# Reading a minibinder's interface with an Actinomycetota heme-binding protein

The surface this binder covers is formed mainly by short helices and an adjoining loop of the target, a heme-binding protein from Actinomycetota. It combines nonpolar side chains, exposed backbone and charged edges. All structures and binding effects described here come from computation, and none has been measured in the laboratory.

Target sequence: MENVVRVQHHVTYEAAAESLAAGIAKARELGVRAGIVVVDSFGEIVAAAKLDGANPKAWRGGLGKALFASGLGVPTEDFIEKRLKSDDVLYRALSSNPDTFIVPGGFPLRYDGKPVGGVGVSGGHYTDDSKVAKAVADRYAELVAEAGGG

Starting binder, 92 residues: SPGNGGFDFDRLDLTRETVERARRLVREGRLDLPAFAVAFADRAIERASGNKKLKEEVPFEAVIAQQFALDDDFSDQALDSLEAVADLLDES

Predicted structure:
Amino acid sequence: MENVVRVQHHVTYEAAAESLAAGIAKARELGVRAGIVVVDSFGEIVAAAKLDGANPKAWRGGLGKALFASGLGVPTEDFIEKRLKSDDVLYRALSSNPDTFIVPGGFPLRYDGKPVGGVGVSGGHYTDDSKVAKAVADRYAELVAEAGGG
Amino acid sequence: SPGNGGFDFDRLDLTRETVERARRLVREGRLDLPAFAVAFADRAIERASGNKKLKEEVPFEAVIAQQFALDDDFSDQALDSLEAVADLLDES
Repeated sequence: MENVVRVQHHVTYEAAAESLAAGIAKARELGVRAGIVVVDSFGEIVAAAKLDGANPKAWRGGLGKALFASGLGVPTEDFIEKRLKSDDVLYRALSSNPDTFIVPGGFPLRYDGKPVGGVGVSGGHYTDDSKVAKAVADRYAELVAEAGGG
Repeated sequence: SPGNGGFDFDRLDLTRETVERARRLVREGRLDLPAFAVAFADRAIERASGNKKLKEEVPFEAVIAQQFALDDDFSDQALDSLEAVADLLDES
């Protein structure tokens, strides 16, 4: 047995913080008082913000969405739309499972097509939360492209 | 344990009025919101199954309602999503 370990990449603090700033700007544009959480591939918080006036527990919702999106490598809303709608057994197993949080507002952060973390947003309506989370993920994608990665 | 709040979960009216009554009962601690959300969602999905547009939209919102219902901190969001389901059914 030659390969007993593998390499796992994680979003850096600097990239997470810059990406988070884009999410904060988007939340302010939309008038959304949100908690925004960025996790790495271990599911550890790398950067987070709770905007003034956001529900005190918005970061809990943000964390849950970030963990799900990072873990499965898909946006939370896409998982509902593309997997649960088409699989009745999975729908019944997951829609009422307290150990998953698949409400829209979660996006993976990707490097070279693979998840290296995730972002989750809670505190607004879930459609606005999703737009804020996408702004974070889009900013990260720009940073990856600028670094010549991908 | 809060129970069924006087609802017959097998015969729920899928209306805003039902959700408004459920909201009051949740505030009073007299309704098991996770169980109510499952019952409401199941009946809504069944009713939507004969309508091509609703068959797409109702299950999406029903998942959201059930997910929020699992955490007491999101009870209002769960009920808001159940209202959205009721509104979709009323528009058809």

The binder's third helix lies across target Ile80, Leu84, Tyr91 and Tyr126 and the loop from Ser96 to Pro104. The binder loop after that helix reaches target Lys57 and Arg60. Each variant is made from the baseline, the best design so far, and compared with it.

## The middle of helix 3

With binder Pro59 to Phe and Gln67 to Leu, predicted engagement with the target fades sharply. Pro59 only grazes target Tyr91, but Gln67 hydrogen-bonds to the backbone of target Leu94, Ser95 and Ile102. A leucine side chain cannot make those bonds, which may explain the result, although the two changes are not separated. The variant has no reliable modelled placement, so its new contacts are unknown.

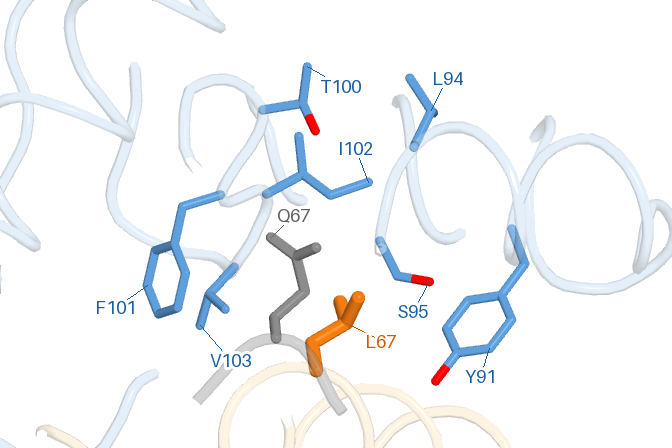
Gln67 to Leu near target Leu94, Ser95 and Ile102, with the old side chain gray, the new one orange and target residues blue. Only one of the repeated predictions is pictured each time, with dashes for its possible hydrogen bonds; some don't hold up in repeat predictions, and the text doesn't count them.

Changing binder Phe60 to Leu, Val63 to Tyr and Asp73 to Leu is predicted to reduce affinity greatly. In the baseline, Phe60 rests on target Ile80, Pro104 and Tyr126, Val63 sits among Ile80, Leu84, Tyr91 and Ile102, and Asp73 forms salt bridges with Lys57 and Arg60. No dependable complex emerges. The lost ring, the lost charge or a hydroxyl in nonpolar surroundings could each be responsible.

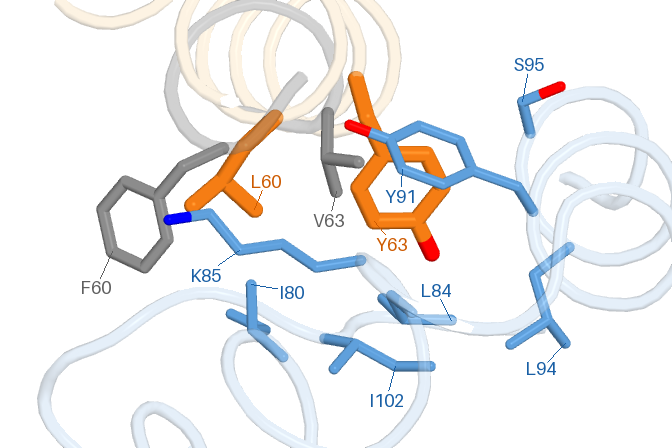
Val63 to Tyr and Phe60 to Leu near target Ile80, Leu84, Tyr91 and Ile102.

Binder Pro34 to Ala, Val63 to Phe and Ser75 to Ala together give a tighter predicted binder. Positions 34 and 75 make no lasting target contact before or after. Phe63 keeps target Ile80 and Ile102, trading Leu84 and Tyr91 for Arg83. Binder Ile64 gains target Val103 and binder Phe74 gains Phe101, while salt bridges to target Arg92 and Lys85 disappear, as does binder Ile45's contact with Tyr91. The larger ring may fill the nonpolar patch better, but the alanines could also contribute. All three changes enter the baseline.

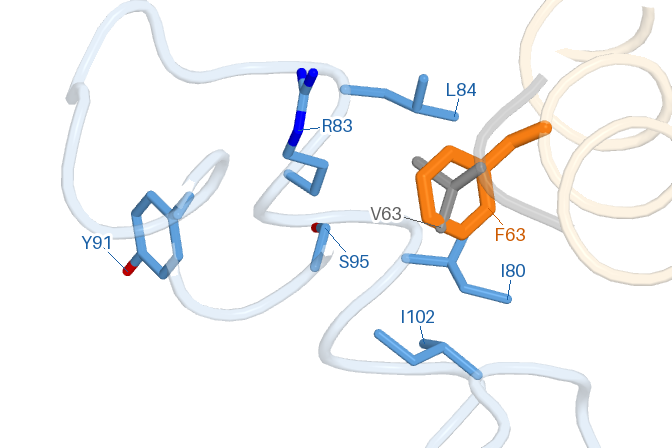
Val63 to Phe among target Ile80, Arg83, Leu84, Tyr91 and Ile102.

## The face covering the target loop and Tyr126

After binder Gln67 to Tyr, Phe68 to Tyr and Phe74 to Asp, computed engagement falls steeply. The baseline's Gln67 bonds to the target Ile102 backbone, while Phe68 covers target Phe101 and Val103, and Phe74 touches Lys57 and Phe101. The variant's position is uncertain. Plausibly, tyrosine is too bulky to replace the amide, or the added polarity suits target Phe101 poorly.

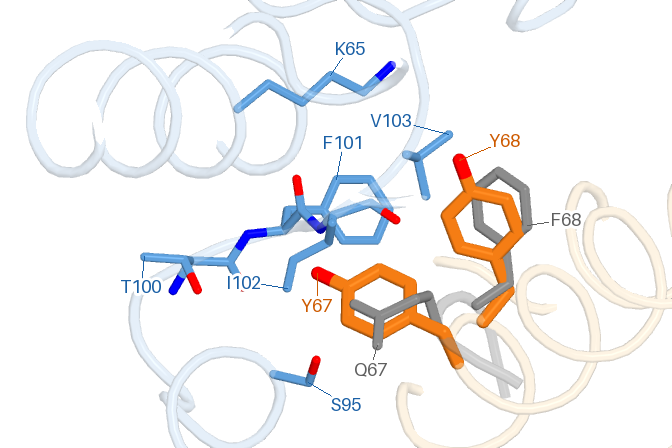
Gln67 to Tyr and Phe68 to Tyr, overlaid on the baseline pose near target Phe101, Ile102 and Val103.

Binder Phe60 to Glu with Phe68 to His is a strongly affinity-reducing pair in the prediction. Phe60 now lies against target Glu77, Ile80, Leu84, Pro104 and Tyr126, so a glutamate would put charge on nonpolar surface beside another acid. Histidine likewise offers target Phe101 and Val103 a more polar ring. Both explanations are inferences, since the variant cannot be placed reliably.

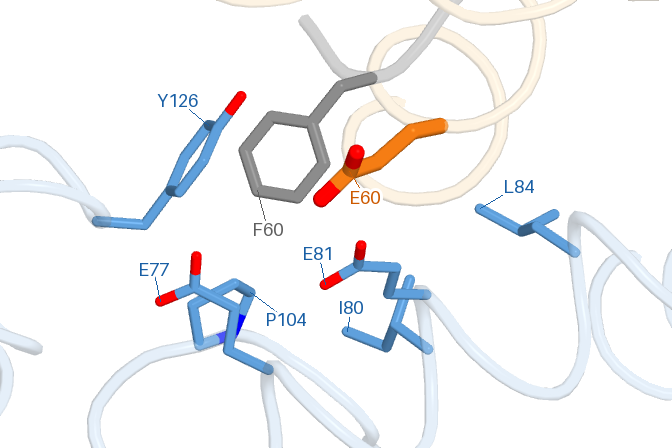
Phe60 to Glu near target Glu77, Ile80, Leu84, Pro104 and Tyr126.

Binder Phe60 to Ile, Asp73 to Ala and Phe74 to Ile are expected to make a far looser binder, with no well-defined complex. Isoleucine stays hydrophobic but lacks the broad face these phenylalanines present to target Tyr126 and Phe101, respectively. Alanine also cannot pair with target Lys57 and Arg60, so either shape or charge may be at fault.

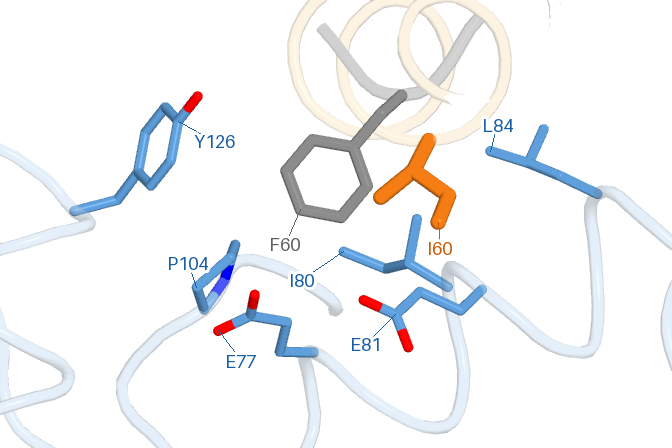
Phe60 to Ile, overlaid on the baseline pose near target Ile80, Pro104 and Tyr126.

With binder Glu61 to Asp, Phe63 to Arg and Phe68 to Tyr, modelled engagement drops sharply and the placement becomes doubtful. Glu61 hydrogen-bonds to target Tyr126, which the shorter aspartate may not reach. Arginine would bring positive charge to target Ile80, Ile102 and the like-charged Arg83, and tyrosine would add a hydroxyl near Phe101. Their separate effects are unknown.

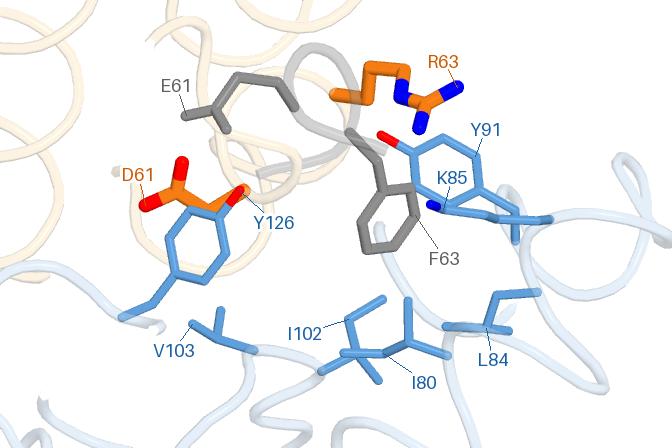
Phe63 to Arg and Glu61 to Asp near target Ile80, Ile102 and Tyr126.

Binder Phe68 to Glu, on its own, is predicted to reduce affinity greatly and yields no convincing complex. Here the outcome belongs to one position. Target Phe101 and Val103 offer a carboxylate nothing to replace the water it would shed, suggesting that this patch needs nonpolar cover.

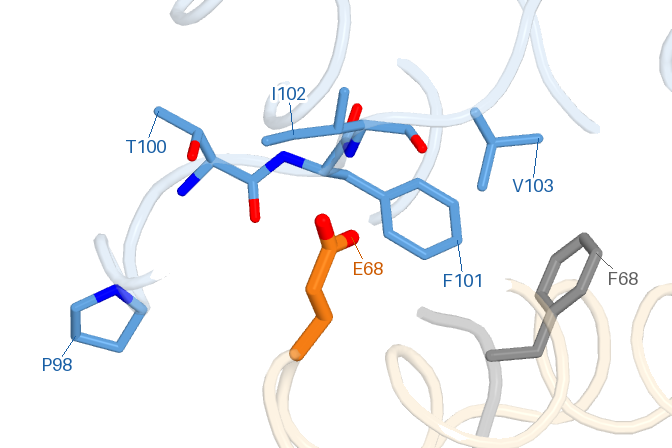
Phe68 to Glu, overlaid on the baseline pose near target Phe101 and Val103.

Binder Phe60 to Val and Gln67 to Tyr make the binder far looser by prediction, again without a trustworthy placement. Valine is probably too short to span target Ile80, Pro104 and Tyr126, and tyrosine is unlikely to reproduce glutamine's bond to the Ile102 backbone. Either could account for the loss.

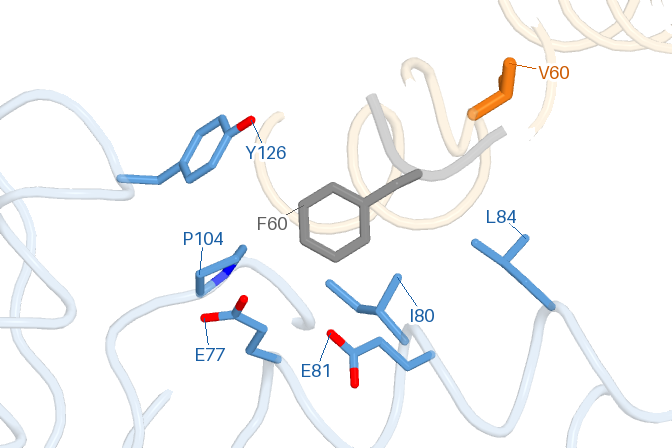
Phe60 to Val, overlaid on the baseline pose near target Ile80, Pro104 and Tyr126.

With binder Ile64 to Met alone, predicted engagement fades greatly. Ile64 nestles against target Val103, Pro104 and Tyr126. Methionine is also hydrophobic but is longer, unbranched and more flexible. No reliable complex forms in the model, which suggests that shape matters here as well as hydrophobicity.

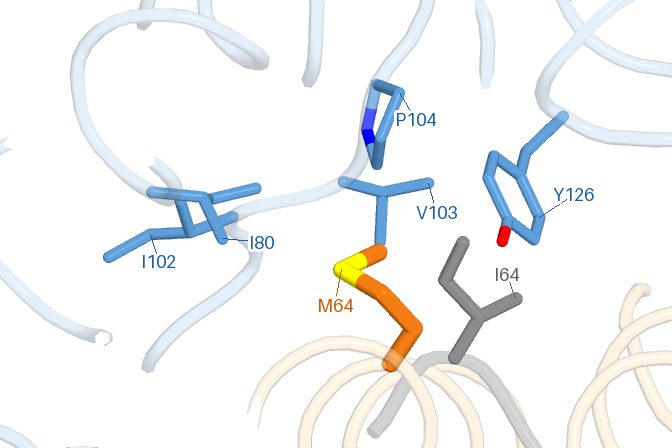
Ile64 to Met near target Val103, Pro104 and Tyr126.

Binder Ile64 to Gly is, by computation, a strongly affinity-reducing change, and its placement is uncertain. Glycine removes the side chain that meets target Val103, Pro104 and Tyr126, and it tends to destabilize helices. Together with methionine, it points to a need for a compact, close-fitting side chain.

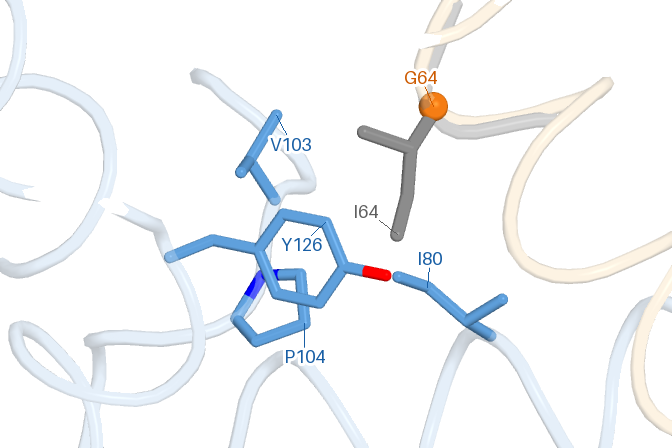
Ile64 to Gly, overlaid on the baseline pose near target Val103, Pro104 and Tyr126.

## Helix 4 and the start of helix 3

Binder Asp90 to Glu is predicted to make a tighter binder. This helix 4 position has no persistent target contact in either form. Elsewhere, binder Ile45 regains target Tyr91, and binder Glu56 forms a salt bridge and a backbone hydrogen bond with target Lys85. Binder Pro59 and Phe60 lose target Leu84, and Phe60 also loses Pro104. Glutamate generally suits helices better than aspartate, but the contacts do not explain how this distant change acts. Glu90 joins the baseline.

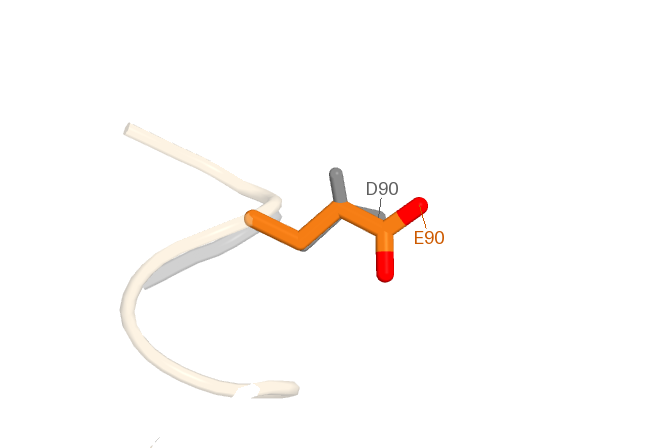
Asp90 to Glu, with the old binder overlaid on the new pose and no target residue close enough to draw.

With binder Glu56 to Tyr and Pro59 to Met, predicted engagement intensifies. Tyr56 lies against target Lys85, replacing the salt bridge and backbone bond. Met59 retains a backbone hydrogen bond to target Tyr91 and adds packing against Lys85 and Tyr91, while binder Ile64 loses target Val103. Lysine has a long hydrocarbon stem, and covering it may outweigh an exposed ion pair. Removing proline may also steady the helix. Neither change is tested alone, and both are carried forward.

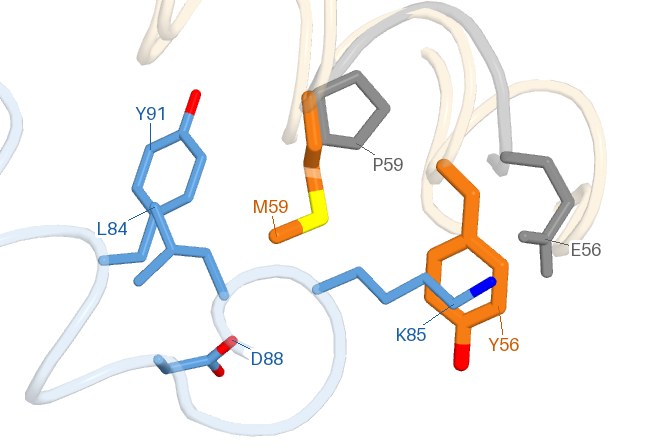
Pro59 to Met and Glu56 to Tyr near target Leu84, Lys85, Asp88 and Tyr91.

## Helix 3 and the loop that follows it

Binder Ile64 to Gln, Gln67 to Ala and Asp71 to Asn are predicted to reduce affinity greatly, leaving no dependable placement. In this baseline, Gln67 bonds to target Thr100 and the backbone of Leu94, Ser95, Asn97, Phe101 and Ile102, which alanine's methyl group cannot do. Gln64 would bring an amide to target Ile80, Pro104 and Tyr126, and Asn71 lacks the charge that pairs with target Arg60. Any of these could contribute.

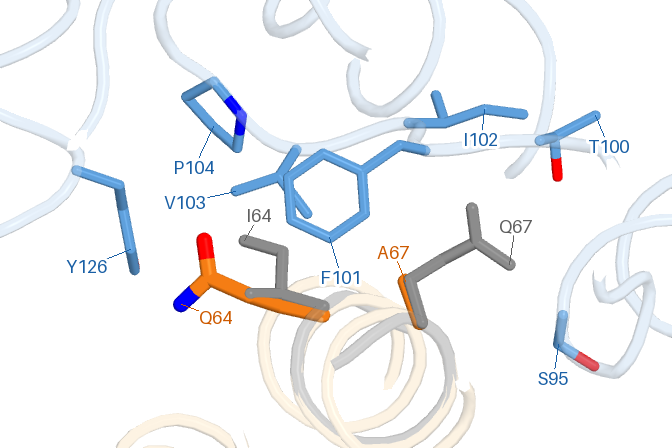
Gln67 to Ala and Ile64 to Gln, overlaid on the baseline pose near target Ser95, Thr100, Ile102, Pro104 and Tyr126.

Binder Met59 to Phe, Phe63 to Val and Phe74 to Leu give a far looser predicted binder with an unresolved position. Phe63 now reaches target Ile80, Leu84, Tyr91, Leu94, Ser95 and Ile102, a span valine probably cannot fill. The starting design docks with Val63, however, so a rigid ring beside target Lys85 and Tyr91, or reduced cover of Phe101, may also matter.

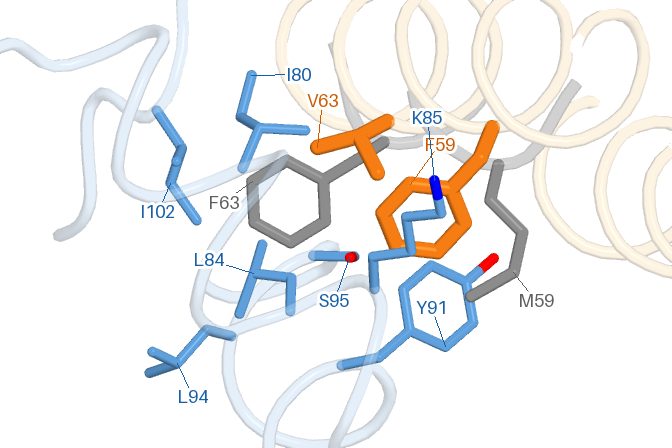
Phe63 to Val and Met59 to Phe near target Ile80, Leu84, Lys85, Tyr91 and Ile102.

With binder Phe63 to Met, Gln66 to Tyr and Asp73 to Tyr, computed engagement weakens greatly. Methionine lacks the flat ring that fills the patch around target Ile80 and Tyr91. The tyrosines replace Gln66's hydrogen bond to target Ser95 and Asp73's salt bridge to Arg60 with bulky, uncharged groups. Without a reliable complex, the cause remains open.

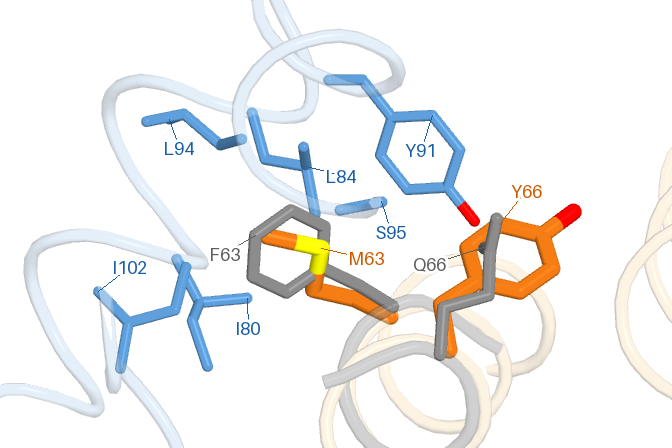
Phe63 to Met and Gln66 to Tyr near target Ile80, Tyr91, Ser95 and Ile102.

Binder Phe60 to Leu with Phe74 to Leu is a strongly affinity-reducing pair in the model. Leu60 keeps target Ile80 but loses Glu77, Glu81 and Tyr126, and Leu74 keeps Phe101 but loses Lys57. Binder Gln67 gains target Val103 while losing its bonds to Thr100 and the Asn97 backbone. The smaller side chains appear to cover too little surface and may disturb the neighboring hydrogen bonds.

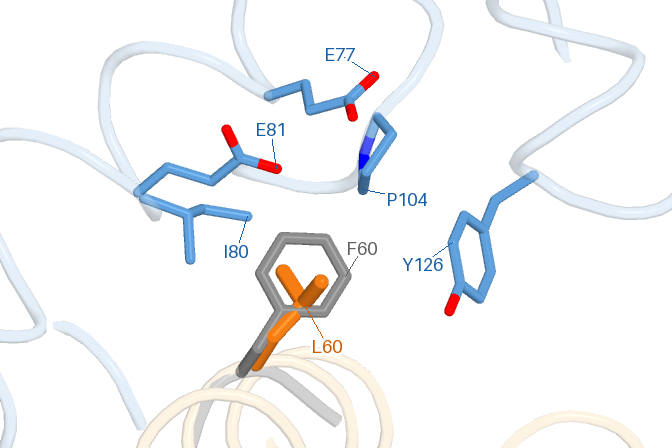
Phe60 to Leu near target Glu77, Ile80, Glu81, Pro104 and Tyr126.

Binder Met59 to Tyr and Ile64 to Phe are expected to make a far looser binder, with no credible placement. Rings may crowd the spaces where Met59 meets target Lys85 and Tyr91 and where Ile64 meets Ile80, Pro104 and Tyr126. The changes are not separated, but the outcome fits the apparent shape sensitivity of position 64.

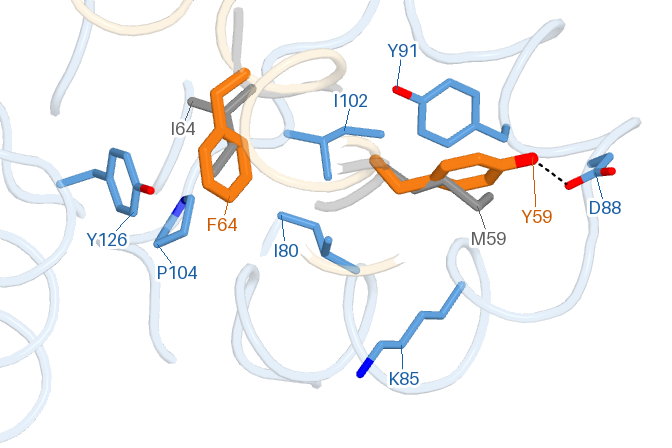
Ile64 to Phe and Met59 to Tyr near target Ile80, Lys85, Tyr91, Pro104 and Tyr126.

## The whole interface

The best design carries Pro34 to Ala, Glu56 to Tyr, Pro59 to Met, Val63 to Phe, Ser75 to Ala and Asp90 to Glu. Its interface is modelled with confidence, and its predicted binding is far better than the starting design's.

Final sequence: SPGNGGFDFDRLDLTRETVERARRLVREGRLDLAAFAVAFADRAIERASGNKKLKYEVMFEAFIAQQFALDDDFADQALDSLEAVADLLEES

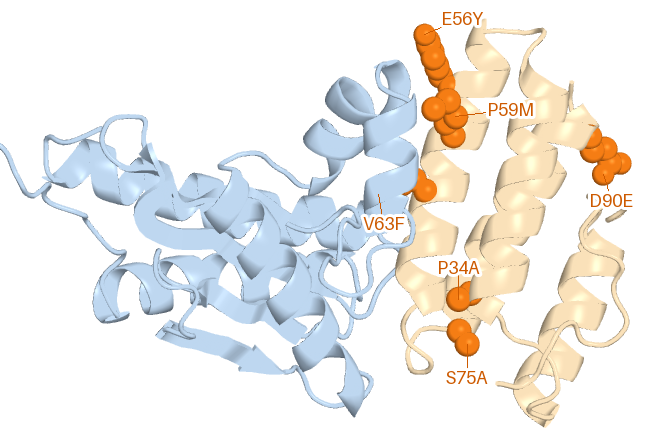
The final complex, with the target pale blue, the binder pale orange and side chains that differ from the start as orange spheres.

The predictions favor a closely fitted, largely nonpolar face on helix 3. Binder Phe60 and Phe63 spread over the patch around target Ile80, compact Ile64 fits against Pro104 and Tyr126, and Phe68 and Phe74 cover Phe101. At the edge, binder Tyr56 and Met59 cover target Lys85, with Met59 also reaching Tyr91.

The favored polar groups have specific partners: binder Gln67 with the target backbone from Leu94 to Ile102, Gln66 with Ser95, Glu61 with Tyr126, and Asp71 and Asp73 with target Arg60.

The clearest things to avoid are an acid at binder position 68 and a longer or absent side chain at 64, each tested alone. Combined changes also argue, less directly, against shrinking the phenylalanines or making them polar, replacing Gln67, removing the loop's acids, and placing a ring at 59.